# Mutating a minibinder against a PilZ domain-containing protein

The target was a PilZ domain-containing protein from unclassified Gammaproteobacteria.

Target sequence: MPATPGVQRQIAFVSTLPAEHYHQLELLLFFNGRQDRVRNGIVTAIDRYGPPEILVEGKTLRVRVAGPTEAQCLFAIEREGKASRPIGVILYLRDSFERITVLHLVIDEAYAAGGPRARYNLLLRLVQAVRRVARCTSGIRHVELLYSQHRPRAAFA

Starting binder: MRRRLSKRALWWFMRRYRGRRFGDRRTYRFVIRILEDFLENTDLTDEERRQVEALIRRLRRRMREVA

Backbone model:
Amino acid sequence: MPATPGVQRQIAFVSTLPAEHYHQLELLLFFNGRQDRVRNGIVTAIDRYGPPEILVEGKTLRVRVAGPTEAQCLFAIEREGKASRPIGVILYLRDSFERITVLHLVIDEAYAAGGPRARYNLLLRLVQAVRRVARCTSGIRHVELLYSQHRPRAAFA
Amino acid sequence: MRRRLSKRALWWFMRRYRGRRFGDRRTYRFVIRILEDFLENTDLTDEERRQVEALIRRLRRRMREVA
Repeated sequence: MPATPGVQRQIAFVSTLPAEHYHQLELLLFFNGRQDRVRNGIVTAIDRYGPPEILVEGKTLRVRVAGPTEAQCLFAIEREGKASRPIGVILYLRDSFERITVLHLVIDEAYAAGGPRARYNLLLRLVQAVRRVARCTSGIRHVELLYSQHRPRAAFA
Repeated sequence: MRRRLSKRALWWFMRRYRGRRFGDRRTYRFVIRILEDFLENTDLTDEERRQVEALIRRLRRRMREVA
């Protein structure tokens, strides 16, 4: 029986998370088995730039890498009424004058290809958010995913 | 092998995963495959190799226990 629509699911992109989401963020970043197909890129990113770390700053969270280069993060949050949860993280840094490199990109299983919320195109939206940052940053010419040489692309989209 | 992986990355993975249980076989497989990559591509002492192999055996056991 269909229910009356009374809950809207919205996706917001934010640079910090409320600290209450620590456990969910940990599960998303570190215990997501769908990342197996890109594990070589994950290992390369950790080896080259340092592992990701959840940093607790008072009442908020962010993600950084434990390495010499400063990284930035962007979170996707799913909101339904008063409830919210993190559903995506993209971690990136500027590793040359002309390039932003995406070190880690992870989304919740429900939003991945084949999942019930795949239609929201969350992975693409996270990448496009970083491309927007790149377009607004003087000198940047490229956004590259560290493992992306083998990442599926829309062939003629 | 074609690339050398650092012990720093390995110990980060060991620390992150050794005391945890997962809810699905896919996550176990992911972690096991990462550890196997380190066995092939990192210069480990015999003691270090045994630690990694012991963790892999534990993870395989835990994976079989997942319904």

No binding was measured here; every structure and effect described is a computed prediction.

## Mutant 1: R33Y, I34V

When R33Y and I34V were modeled together, the complex was destabilized, and the starting binder remained the parent sequence. In the binder's second helix, R33 had formed a salt bridge with target D36 while lying against the like-charged target R39, and I34 had packed on target R39 and V43. The mutant had no reliable pose, and neither mutation could be singled out.

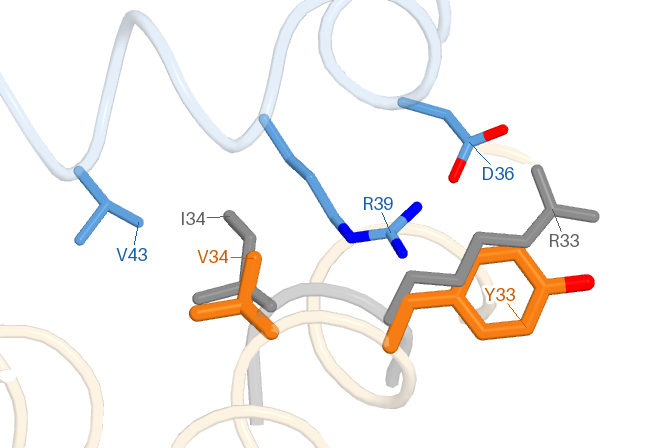
R33Y and I34V near target D36, R39 and V43, with old side chains in gray, new ones in orange and target residues in blue. These views use one predicted model apiece and draw its polar contacts as dashes; some don't hold up in repeat predictions, and the text doesn't count them.

## Mutant 2: W11K

According to the prediction, the W11K variant bound better than the parent sequence, which it replaced. Neither side chain at this first-helix position made steady contact with the target, so the interface offered no explanation. Lysine may simply have suited an outward-facing site better than a large aromatic ring.

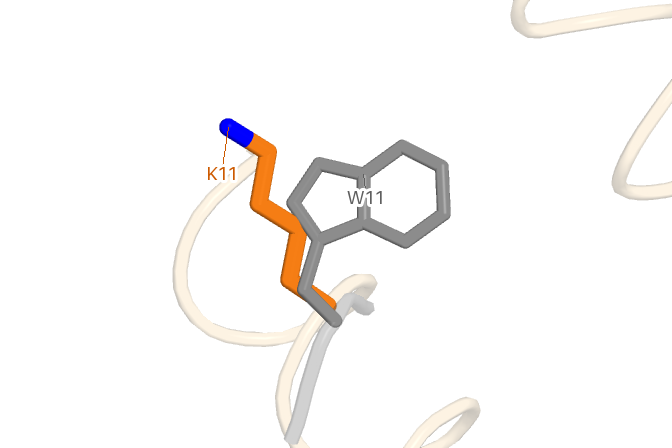
W11K, with no target residue close enough to be drawn.

## Mutant 3: R21Y, R33N

R21Y and R33N yielded a tighter predicted binder, and both were carried forward. Binder position 21, in the loop between the helices, made no lasting target contact before or after. N33 replaced the salt bridge to target D36 with a hydrogen bond and still packed on target R39. Removing a positive charge beside that arginine plausibly helped, although R21Y may have contributed.

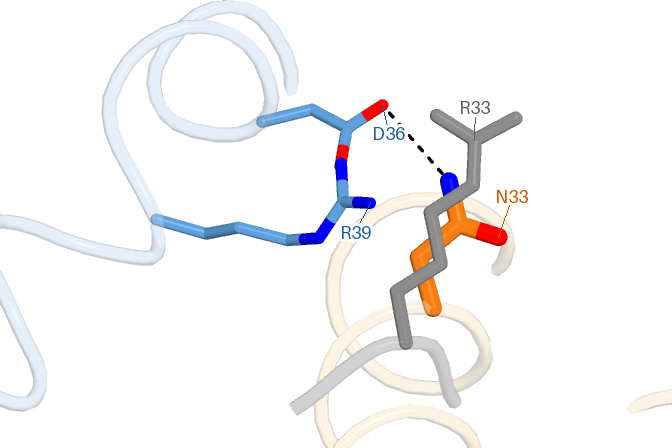
R33N beside target D36 and R39.

## Mutant 4: G23P, N33H

The variant carrying G23P and N33H was predicted to bind more avidly than the parent sequence, and took its place. Binder H33 kept the hydrogen bond to target D36 and now packed against it as well as against R39. P23 grazed target F31, which the glycine had not steadily touched, and may have stiffened the loop. Either mutation could have accounted for the gain.

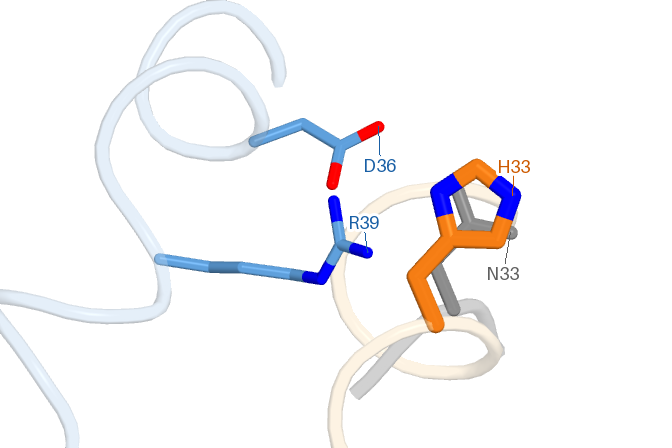
N33H beside target D36 and R39.

## Mutant 5: W12F, F22K, F30W

Once W12F, F22K and F30W were introduced, the modeled interaction weakened sharply, and all were discarded. Binder F12 touched the same target residues as the tryptophan: F30, I46, P51 and P52. Binder W30 kept the phenylalanine's contacts with target Q35, D36, R39 and I42, adding packing on G33 and a hydrogen bond to the N32 backbone.

K22, however, gave up the packing on target F31, and binder R20 lost both F31 and its salt bridge to target E26. New contacts elsewhere, including binder Y21 on target F31, did not compensate. Disturbed packing around F31 was one possible cause, though no mutation was isolated.

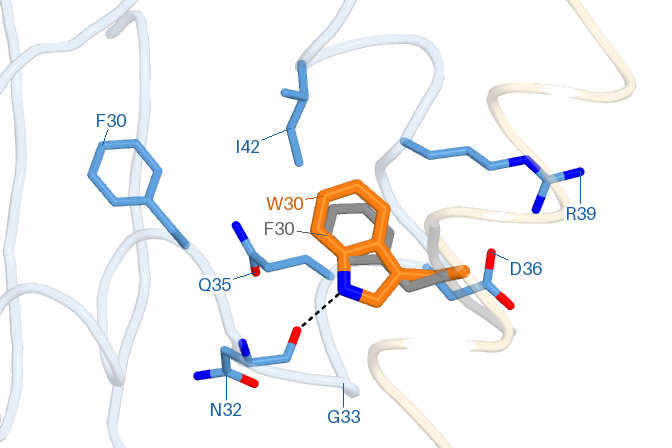
F30W among target F30, N32, G33, Q35, D36, R39 and I42.

## Mutant 6: S6L, T27S, F30W

Modeling S6L, T27S and F30W together left the complex greatly destabilized, with no dependable pose, and the parent sequence stood. Binder S6 had hydrogen-bonded to target D47, which a leucine side chain cannot do. Binder T27 had packed on target F31 and hydrogen-bonded to the backbone of F31 and G33. The bulkier W30 may also have strained the fit, but the effects were inseparable.

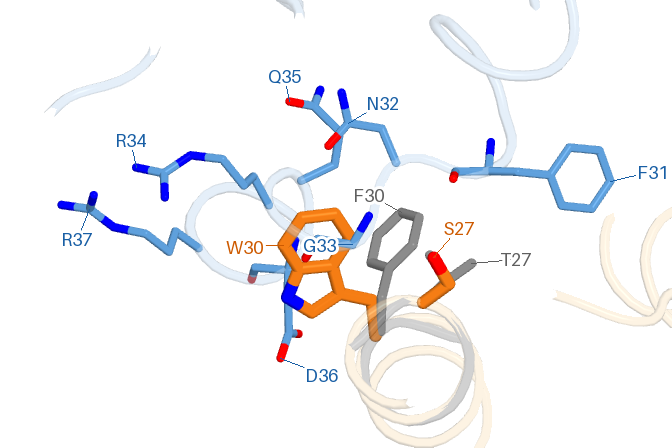
F30W and T27S, laid onto the earlier design's pose, beside target residues F31 through R37.

## Mutant 7: T27S

The prediction had T27S alone binding far worse than the parent sequence, so threonine stayed. Serine preserved the hydrogen bonds to the backbone of target F31 and G33 but no longer packed on F31. The residues differ by only a methyl group, which presumably filled space against the target and helped orient the hydroxyl.

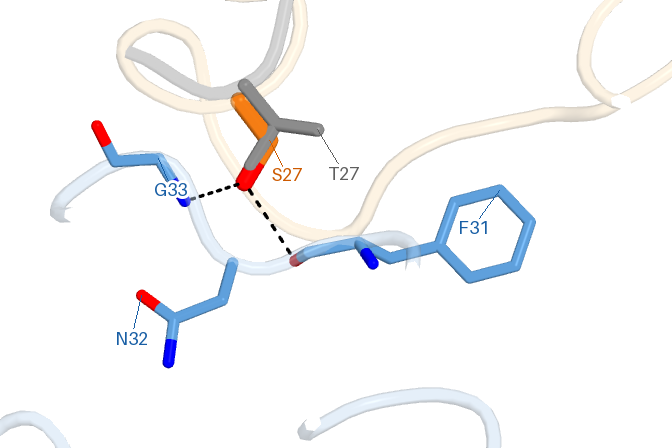
T27S beside target F31, N32 and G33.

## Mutant 8: W12F, T27S

W12F and T27S, applied together, yielded a much looser predicted binder and were dropped. F12 again reached the tryptophan's partners. S27 kept its hydrogen bond to the target F31 backbone but lost the one to G33, along with the F31 packing, while binder L5 and F38 came away from target V43. Since T27S had been so costly by itself, this said little about W12F.

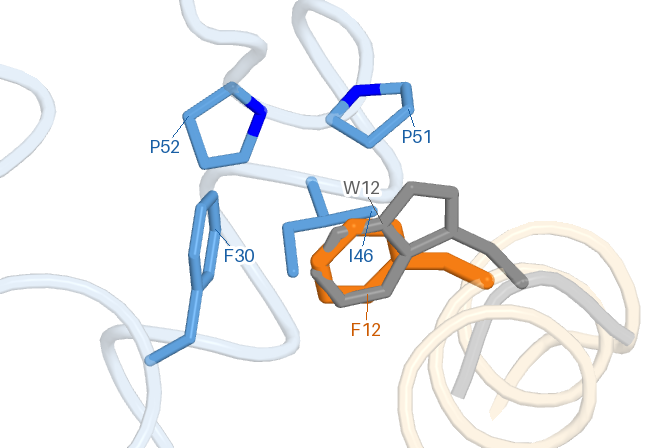
W12F against target F30, I46, P51 and P52.

## Mutant 9: R4V, L5R, I34V

The variant with R4V, L5R and I34V was predicted to bind more avidly, and became the parent sequence. Near the binder's N-terminus, position 4 remained free of steady contacts, and R5 gave up the leucine's packing on target V43. V34 also lost V43 but held target R39, while binder A9 gained packing on target I46.

The binder may have settled differently, but the contacts did not clearly explain the gain. Valine was tolerated at position 34 here, casting some suspicion on R33Y in the first mutant.

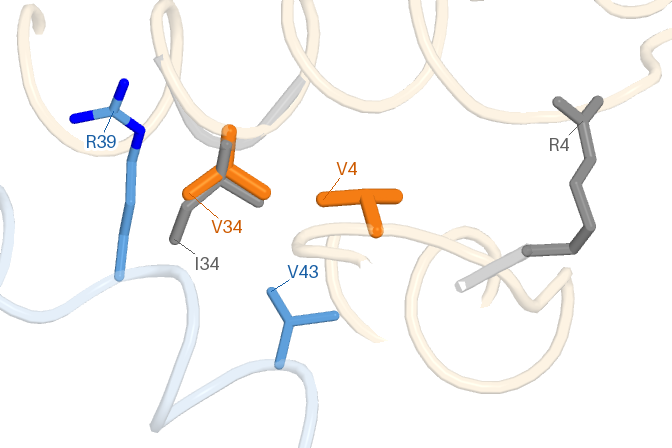
I34V and R4V, shown with target R39 and V43.

## Mutant 10: F13Y

With F13Y in place, the predicted interaction weakened severely, and the mutation was rejected. F13, in the binder's first helix, had packed on target V43 and I46; the mutant could not be placed with confidence. The added hydroxyl probably met a snug hydrophobic surface with neither room nor a hydrogen-bonding partner for it.

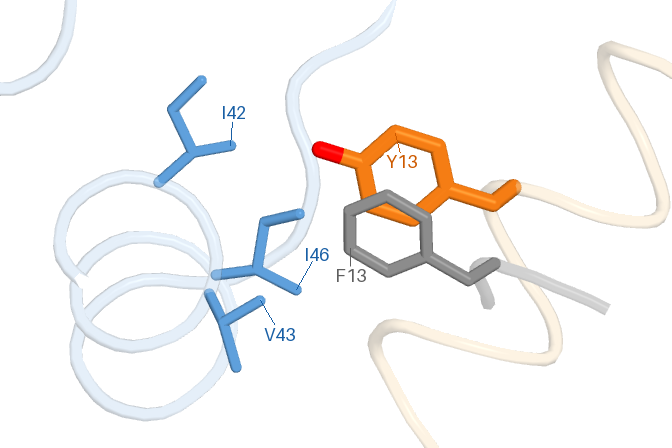
F13Y beside target I42, V43 and I46.

## Mutant 11: R25K

When R25K was modeled, the complex was essentially unaffected, and the parent sequence was retained. This site in the binder's second helix had no steady target contact with either residue, and the exchange conserved its positive charge.

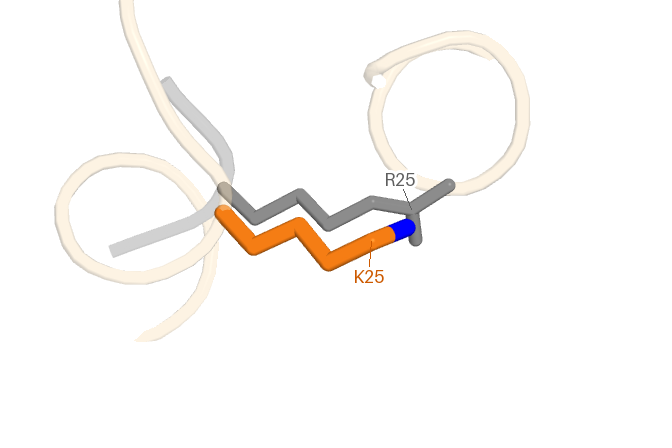
R25K, with no target residue near enough to show.

## Mutant 12: R3L, R20F, D37M

According to the prediction, the variant with R3L, R20F and D37M bound far worse than the parent sequence and was set aside. No reliable pose emerged. Binder R3 had lacked a steady partner, but R20 had paired with target E26 and packed on F31, and D37 had paired with target R39. Hydrophobic replacements could form neither salt bridge, although which mutation mattered was unresolved.

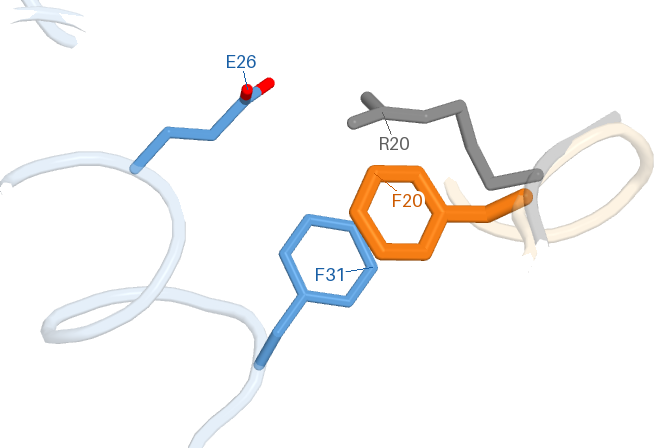
R20F, laid onto the earlier design's pose, near target E26 and F31.

## Mutant 13: R20Q

R20Q yielded a binder predicted to be about equivalent to the parent sequence, and was not adopted. Glutamine lost the salt bridge to target E26 and only brushed F31. Binder R16 picked up target F31 and A9 picked up V43, while S6 lost its bond to target D47 and F13 its contact with V43. The R20 salt bridge thus seemed dispensable, and its loss alone was unlikely to explain the previous mutant.

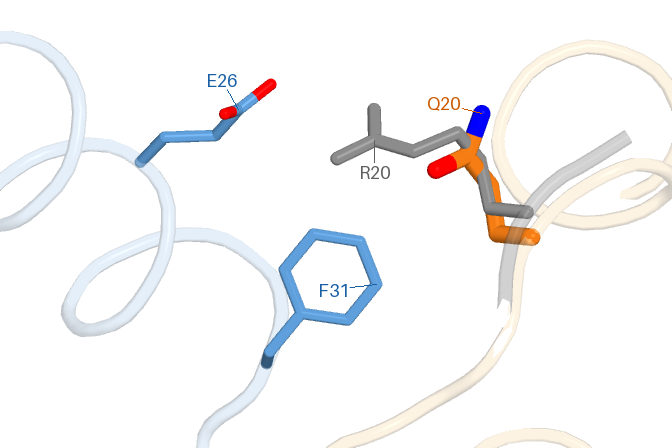
R20Q near target E26 and F31.

## Mutant 14: R3Q

The R3Q variant was expected to bind about as well as the parent sequence, which stayed in place. Neither residue at this N-terminal site engaged the target consistently. Binder A9 lost its packing on target I46 at no evident cost.

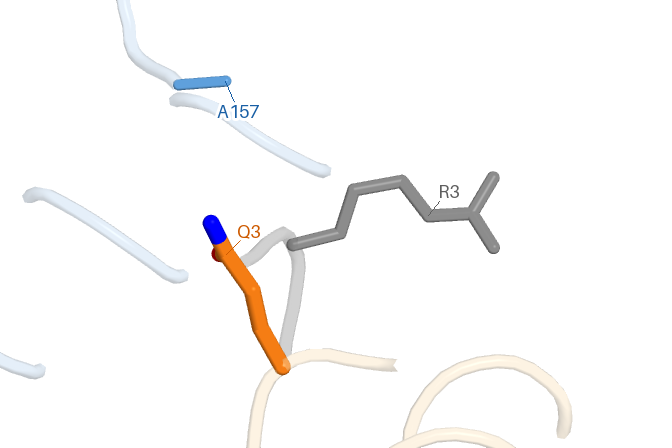
R3Q, with the old binder laid onto the new pose, near target A157.

## Mutant 15: S6V, W12F

After S6V and W12F were introduced, the computed interaction weakened greatly, leaving no trustworthy pose, and neither was kept. Valine lacked the hydroxyl that binder S6 had offered target D47, and phenylalanine had less surface than W12 to lay across target F30, I46, P51 and P52. W12F had now appeared in several poor mutants, but never alone.

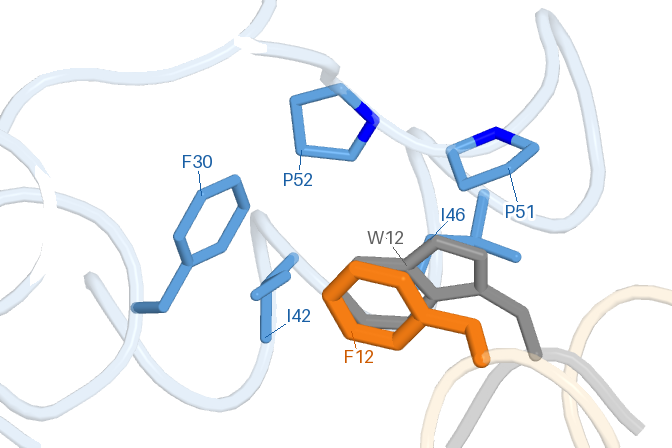
W12F among target F30, I42, I46, P51 and P52.

## Mutant 16: S6L, T27S

When S6L and T27S were modeled, the complex was strongly destabilized, and the parent sequence again stood. There was no credible pose to inspect. Losing the threonine methyl against target F31 could have sufficed, so the cost of removing the serine hydroxyl beside target D47 remained uncertain.

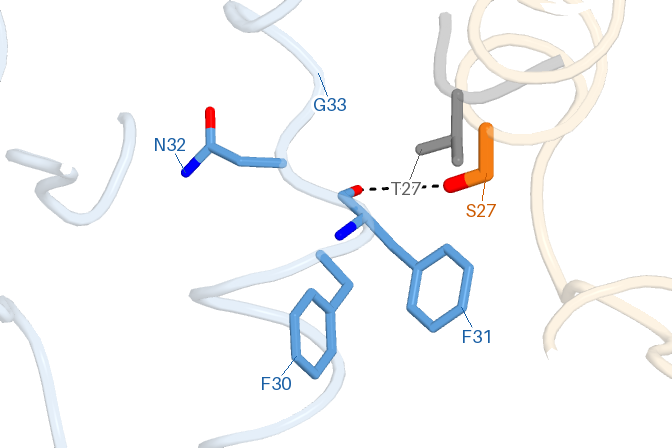
T27S beside target F30, F31, N32 and G33.

## Mutant 17: W12I, D37Y

By prediction, the variant with W12I and D37Y bound far worse than the parent sequence, and it too was discarded without a settled pose. Isoleucine probably could not span the target surface that W12 had covered, from F30 to P52, and tyrosine lacked the charge with which binder D37 had paired with target R39. Either loss might have been responsible.

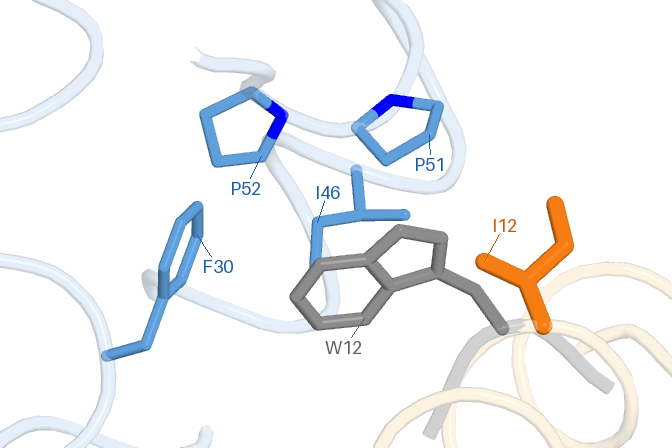
W12I, laid onto the earlier design's pose, against target F30, I46, P51 and P52.

## What the predictions favored

The best design was mutant 9, which carried R4V, L5R, W11K, R21Y, G23P, R33H and I34V. It had a confidently modeled interface and was predicted to bind far better than the starting binder.

Final binder: MRRVRSKRALKWFMRRYRGRYFPDRRTYRFVIHVLEDFLENTDLTDEERRQVEALIRRLRRRMREVA

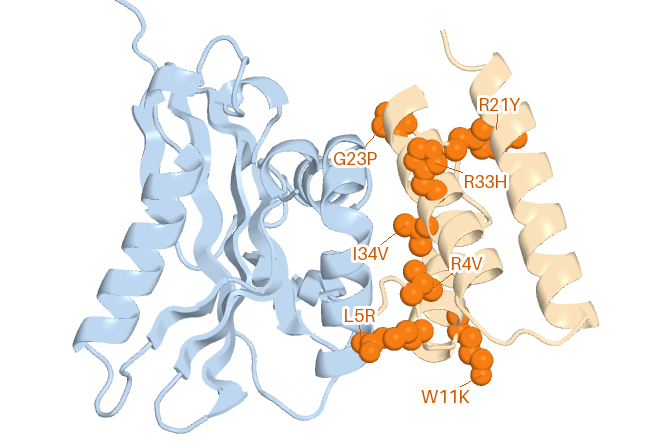
The whole final complex, with the target in pale blue, the binder in pale orange and side chains that differ from the start as orange spheres.

The predictions favored closely fitted side chains on the target's hydrophobic surface. The clearest preferences were phenylalanine at binder position 13, against target V43 and I46, and threonine at 27, packing on target F31 while hydrogen-bonding to the backbone. Adding a hydroxyl to the former or removing a methyl from the latter was very costly. Binder W12, F22 and F30 also looked worth keeping, although they were only changed in combination. Binder Y17, never varied, packed on target F30 and F31.

Around target D36 and R39, the favored binder had a polar, largely neutral residue at 33, with histidine in the best design, and an aspartate at 37. Binder S6 supplied a hydroxyl to target D47. These preferences also rested on combined mutations. Binder positions 3, 20 and 25 tolerated polar replacements, and 11 preferred lysine to tryptophan. Beyond F13Y and T27S, the predictions argued more tentatively against shrinking W12, placing a charge at 22, enlarging binder F30, or putting hydrophobic side chains at 6 and 37.